Antibody edits against a PH domain-containing protein

The starting design is an antibody Fv: VH: QVQLVQSGAEVKKPGASVKVSCKASGYTSTYGRINWMRQAPGQGLEWMGWIRLRKGKTTYADKFQGRVTFTLDTSISTAYMELSRLRSDDTAVYYCAREDLDPRTGAKLIEIWGQGTLVTVSS VL: DVVMTQSPLSLPVTLGQPASISCRSSQSLDEVITTVQLHWYLQKPGQSPQLLIYLISKRASGVPDRFSGSGSGTDFTLKISRVEAEDVGVYYCMQNVHNRPTFGQGTKLEIK

Its target is a PH domain-containing protein, or possibly one domain of it: MLTKEEKAWVKKLQKVLDECPSERLGFFTIGDPDVSIYDKTNEVDFDATVDLPVSIYEHDAELGSIRFPSNVHSVSG

All structures and outcomes here come from computational prediction of the interface, and none is measured. Residues are numbered sequentially along each chain.

The heavy chain surrounds a helix of the target, with R33, E99, L101 and K108 gathered around target Y57. Heavy-chain R33, R52, R54, K57 and K108 form salt bridges with an acidic rim of target D47, E58, D60 and E62. The light chain's CDR-L1 meets a target strand at G64 and S65. Each step makes one edit to the incumbent, the best design so far.

1. What verdict would you give heavy-chain L101->I for binding the target? Result: Neutral; predicted binding is flat. In CDR-H3, leucine rests against target P53 and Y57, while isoleucine rests against V54 and Y57. One hydrophobic contact on the helix apparently substitutes for another, and the incumbent keeps leucine.

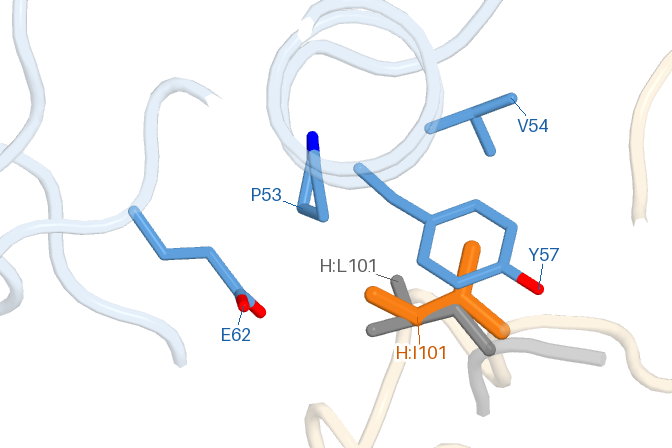
Heavy-chain L101->I, with the old side chain gray, the new one orange, and target P53, V54, Y57 and E62 blue. The close-ups each come from a single predicted structure, whose polar contacts are dashed; a bond that most other predictions lack is treated as absent in the text.

2. Is the heavy-chain R104->Y variant predicted to bind more strongly? Result: No, it appears comparable. Either side chain at this CDR-H3 position only grazes target I30, so its chemistry probably matters little. Some light-chain contacts with target G64 and S65 disappear without evident cost. Arginine stays.

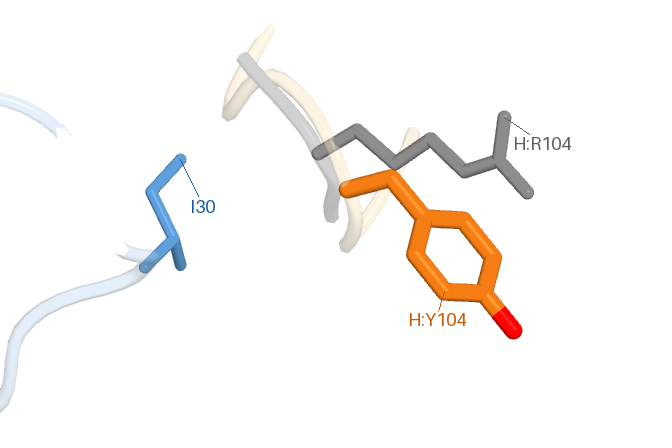
Heavy-chain R104->Y with target I30.

3. How would binding shift if the binder took on light-chain T34->E? Result: It would likely weaken, by the prediction. This CDR-L1 threonine lies against target G64. The glutamate variant cannot be placed reliably, so contacts offer no explanation, and repulsion from the acidic target is only a guess. Threonine stays.

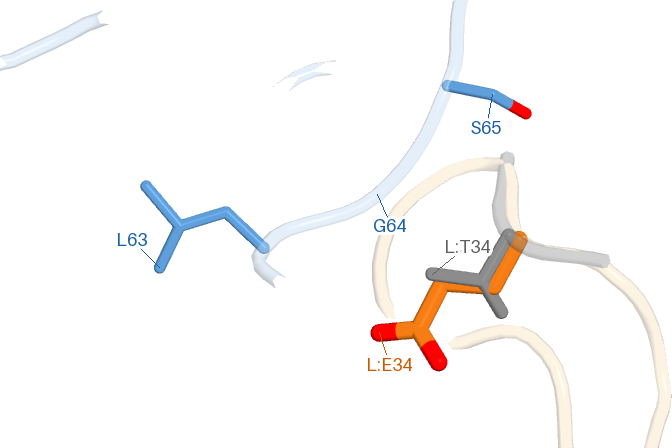
Light-chain T34->E with target L63, G64 and S65.

4. Would you expect heavy-chain R54->Y to help this binder engage the target? Result: No, modelled engagement seems unaffected. The CDR-H2 arginine pairs with target D47 and leans on E58, whereas tyrosine only brushes E58. A new hydrogen bond from the heavy-chain G32 backbone to target E58 may offset losses here and elsewhere. The incumbent stands.

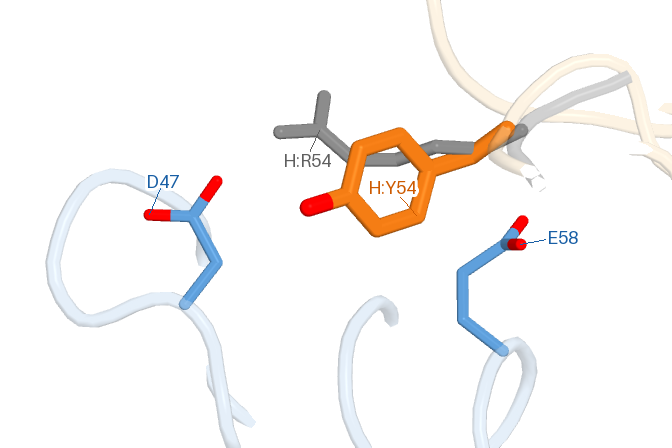
Heavy-chain R54->Y with target D47 and E58.

5. What is your verdict on light-chain T35->K? Result: Favourable; predicted binding goes up. Threonine hardly reaches target S65, but lysine extends from CDR-L1 to form salt bridges with target D32 and D34. Its length and positive charge seem well matched to this acidic patch. Heavy-chain L101 and P103 also gain contact with target V54, and the edit is carried forward.

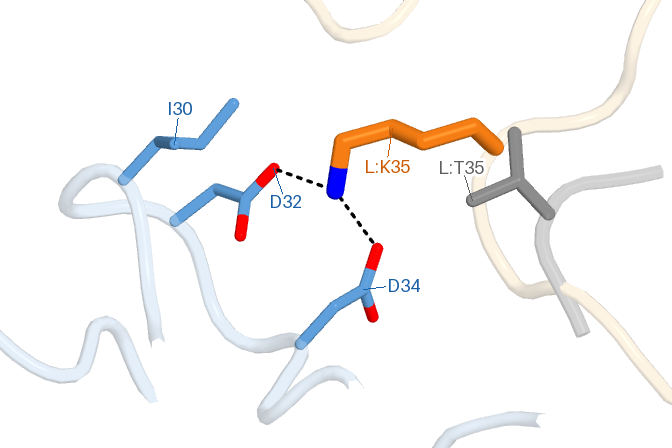
Light-chain T35->K with target I30, D32 and D34.

6. Is the heavy-chain R33->L variant predicted to bind more strongly? Result: No, it appears comparable. The CDR-H1 arginine lies against target Y57 and forms a salt bridge with D60; leucine merely skims Y57. That bridge may be dispensable because heavy-chain R52 and K57 can also pair with target D60. Arginine is retained.

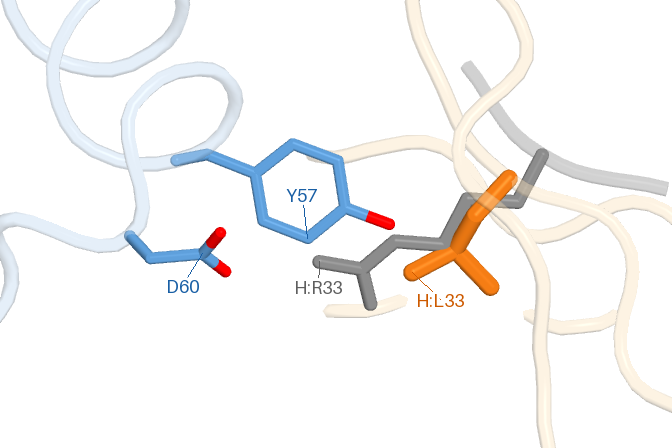
Heavy-chain R33->L with target Y57 and D60.

7. How would binding shift with light-chain K35->Y? Result: It is predicted to weaken. Tyrosine settles against target I30, D32 and D34 and hydrogen-bonds to D32, but the lysine's salt bridges are gone. Charge pairing appears to be worth more on this patch than the surface a neutral ring offers. The incumbent keeps lysine.

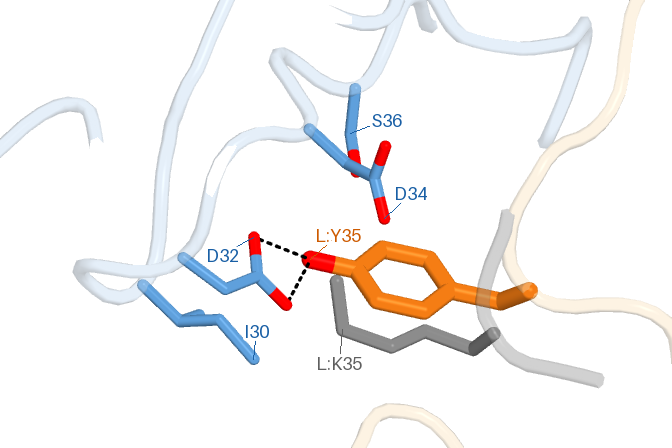
Light-chain K35->Y with target I30, D32, D34 and S36.

8. Would you expect heavy-chain G106->L to help the binder engage? Result: Yes, it is predicted to help. Glycine, lacking a side chain, makes only glancing contact with target I30. Leucine reaches from CDR-H3 onto target F28, I30 and P53, probably burying a hydrophobic patch that glycine leaves open. This variant becomes the incumbent.

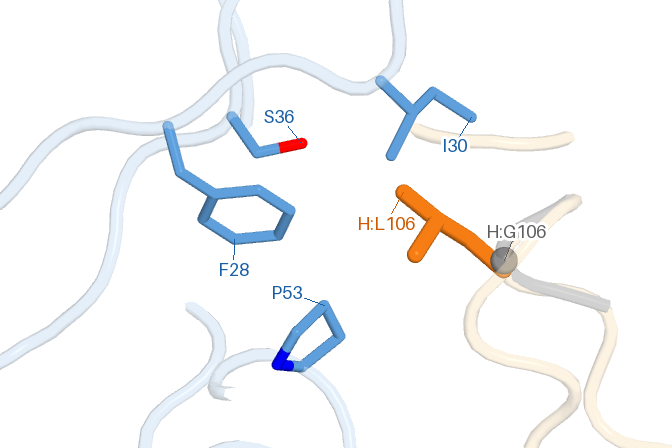
Heavy-chain G106->L with target F28, I30, S36 and P53.

9. What verdict would you give heavy-chain R54->K? Result: Neutral; computed binding is flat. In the present incumbent, arginine only grazes target E58, and lysine is similarly loose beside D47 and E58. With tyrosine also tolerated, this position looks peripheral. Arginine remains.

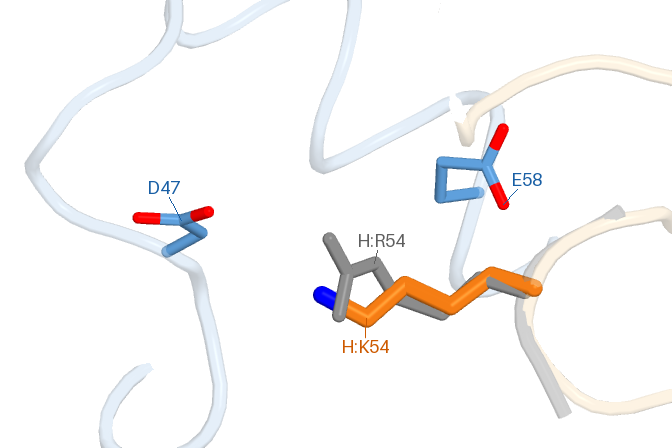
Heavy-chain R54->K with target D47 and E58.

10. Is the light-chain I33->Y variant predicted to bind more strongly? Result: No, it appears much the same. Isoleucine now sits only loosely by target G64 and S65. Tyrosine presses against G64 and pairs its backbone with that of S65, but light-chain T34 loses its own contact with target G64. Gain and loss may cancel, and isoleucine stays.

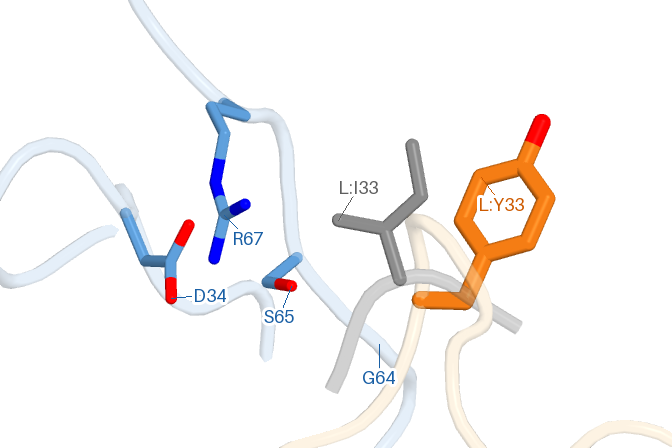
Light-chain I33->Y with target D34, G64, S65 and R67.

11. How would binding shift if the binder took on heavy-chain K108->A? Result: It is expected to weaken. Alanine still touches target Y57 but cannot replace the CDR-H3 lysine's salt bridge to target E62. That loss is a plausible cause, although heavy-chain Y31 also lets go of target D47 and V50. Lysine is kept.

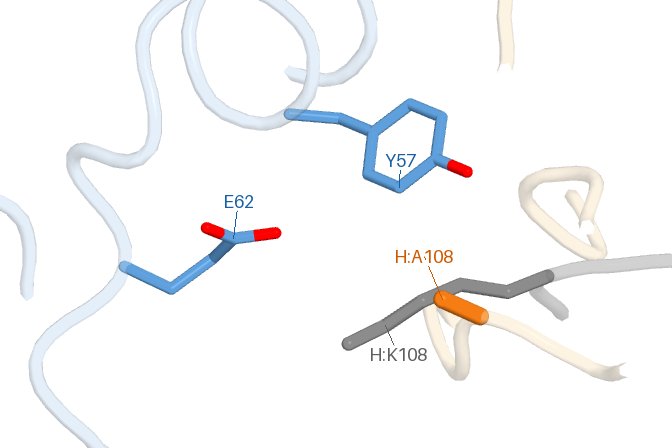
Heavy-chain K108->A with target Y57 and E62.

12. Would you expect heavy-chain R33->D to help engagement? Result: No, it is predicted to hinder it. Aspartate contacts target Y57 and hydrogen-bonds to it, but gives up the salt bridge to D60. Leucine loses that bridge without penalty, so the likelier trouble is a negative charge placed near target D60. The incumbent is unchanged.

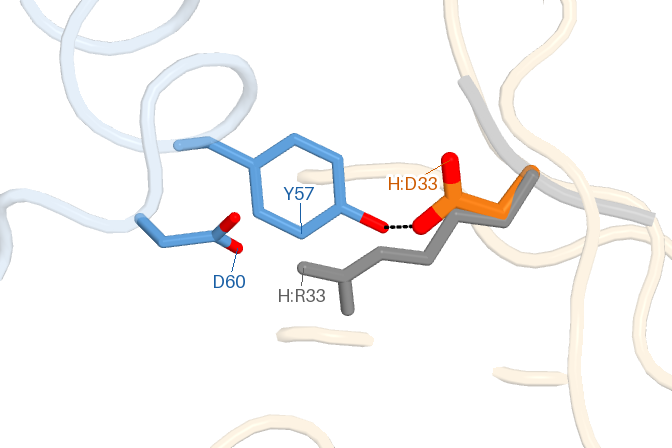
Heavy-chain R33->D with target Y57 and D60.

13. What is your verdict on light-chain V32->F? Result: Favourable; modelled binding goes up. Valine scarcely meets target L63, whereas phenylalanine's backbone hydrogen-bonds to the backbone of target S65. Light-chain T34 also gains hydrogen bonds to target D34 and S65, while heavy-chain P103 leaves target D51 and P53. The ring may act indirectly, seating CDR-L1 better along the strand. The edit joins the incumbent.

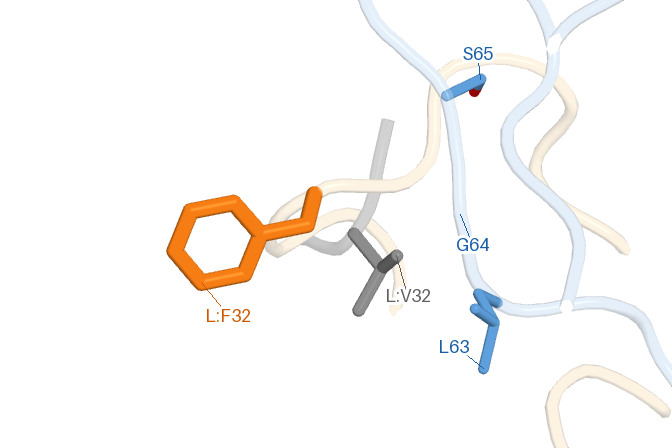
Light-chain V32->F with target L63, G64 and S65.

14. Is the light-chain N99->S variant predicted to bind more strongly? Result: No, it appears comparable. This CDR-L3 asparagine sits at the fringe of target D60 and E62, and serine just reaches E62. Neither polar side chain seems close enough to matter, and asparagine stays.

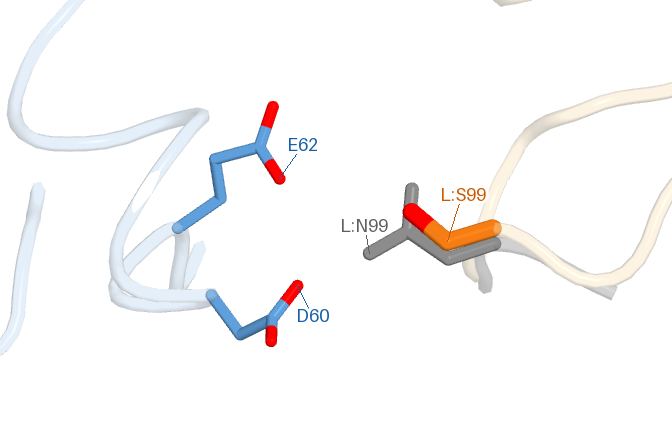
Light-chain N99->S with target D60 and E62.

15. How would binding shift with heavy-chain E99->Y? Result: Predicted binding weakens. The CDR-H3 glutamate hydrogen-bonds to target Y57 through both backbone and side chain, while tyrosine only rests against it. Heavy-chain R52 also loses its hydrogen bond to the target Y57 backbone and its salt bridge with E58. The bulky ring probably disturbs a connected polar network. Glutamate remains.

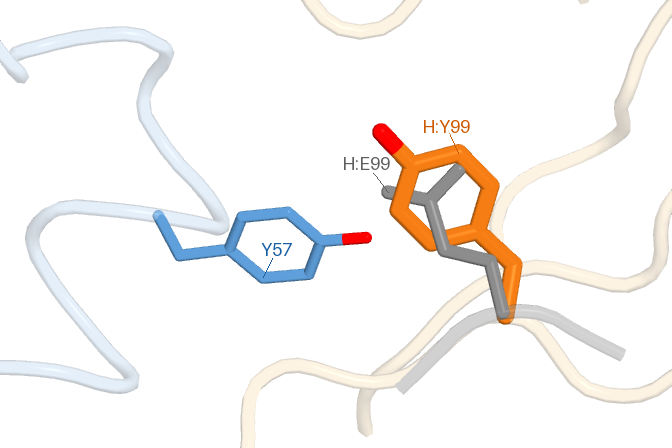
Heavy-chain E99->Y with target Y57.

16. Would you expect heavy-chain L101->F to help the binder engage? Result: No, predicted engagement seems unaffected. Phenylalanine covers target P53, V54 and Y57 just as leucine does. Taken with the isoleucine variant, this suggests that the helix face accepts hydrophobic side chains of several shapes. Leucine is retained.

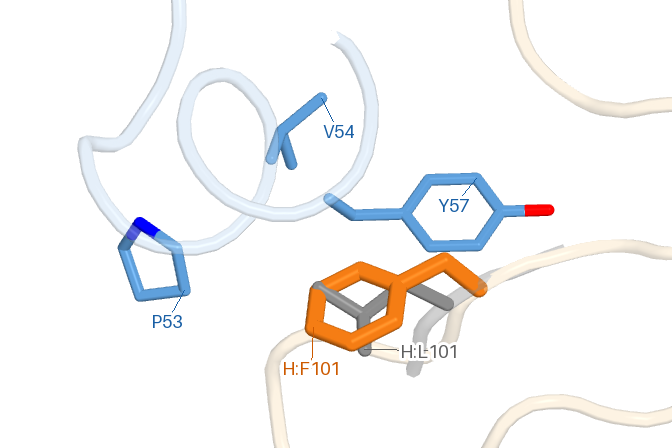
Heavy-chain L101->F with target P53, V54 and Y57.

17. What verdict would you give heavy-chain Y31->H? Result: Neutral; computed binding is flat. Histidine preserves this CDR-H1 position's fit against target V50, V54 and E58 but drops the hydrogen bond to D47. That bond apparently adds little while a ring fills the space. Tyrosine stays.

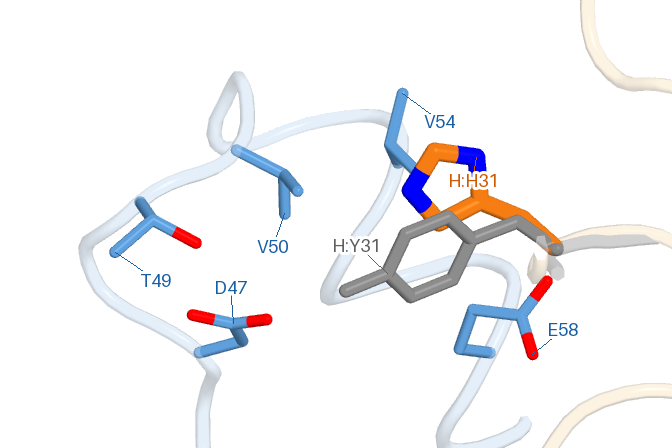
Heavy-chain Y31->H with target D47, T49, V50, V54 and E58.

The best design carries light-chain T35->K, heavy-chain G106->L and light-chain V32->F. It is predicted to bind far better than the start, with moderate confidence in its modelled interface.

Its sequence is: VH: QVQLVQSGAEVKKPGASVKVSCKASGYTSTYGRINWMRQAPGQGLEWMGWIRLRKGKTTYADKFQGRVTFTLDTSISTAYMELSRLRSDDTAVYYCAREDLDPRTLAKLIEIWGQGTLVTVSS VL: DVVMTQSPLSLPVTLGQPASISCRSSQSLDEFITKVQLHWYLQKPGQSPQLLIYLISKRASGVPDRFSGSGSGTDFTLKISRVEAEDVGVYYCMQNVHNRPTFGQGTKLEIK

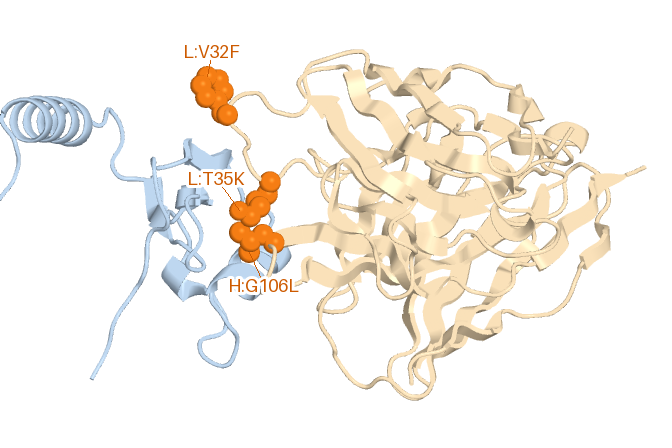
The final complex, with the target pale blue, the binder pale orange and side chains that differ from the start as orange spheres.

What, then, does this target want from a binder? The predictions favour positive side chains that reach its acids, especially lysine at light-chain 35 for target D32 and D34, and at heavy-chain 108 for target E62. They favour hydrophobic cover, with leucine at heavy-chain 106 over target F28, I30 and P53, and leucine, isoleucine or phenylalanine at heavy-chain 101 against the helix. They also favour hydrogen bonds around target Y57, supplied by heavy-chain E99 and R52, and along the strand at target S65, supplied by light-chain F32 and T34.

Heavy-chain 31, 54 and 104 and light-chain 33 and 99 tolerate the replacements tried, without gain. The predictions argue against an acid at heavy-chain 33 or, less certainly, light-chain 34, against a bulky ring at heavy-chain 99, and against giving up the lysine at light-chain 35 or heavy-chain 108.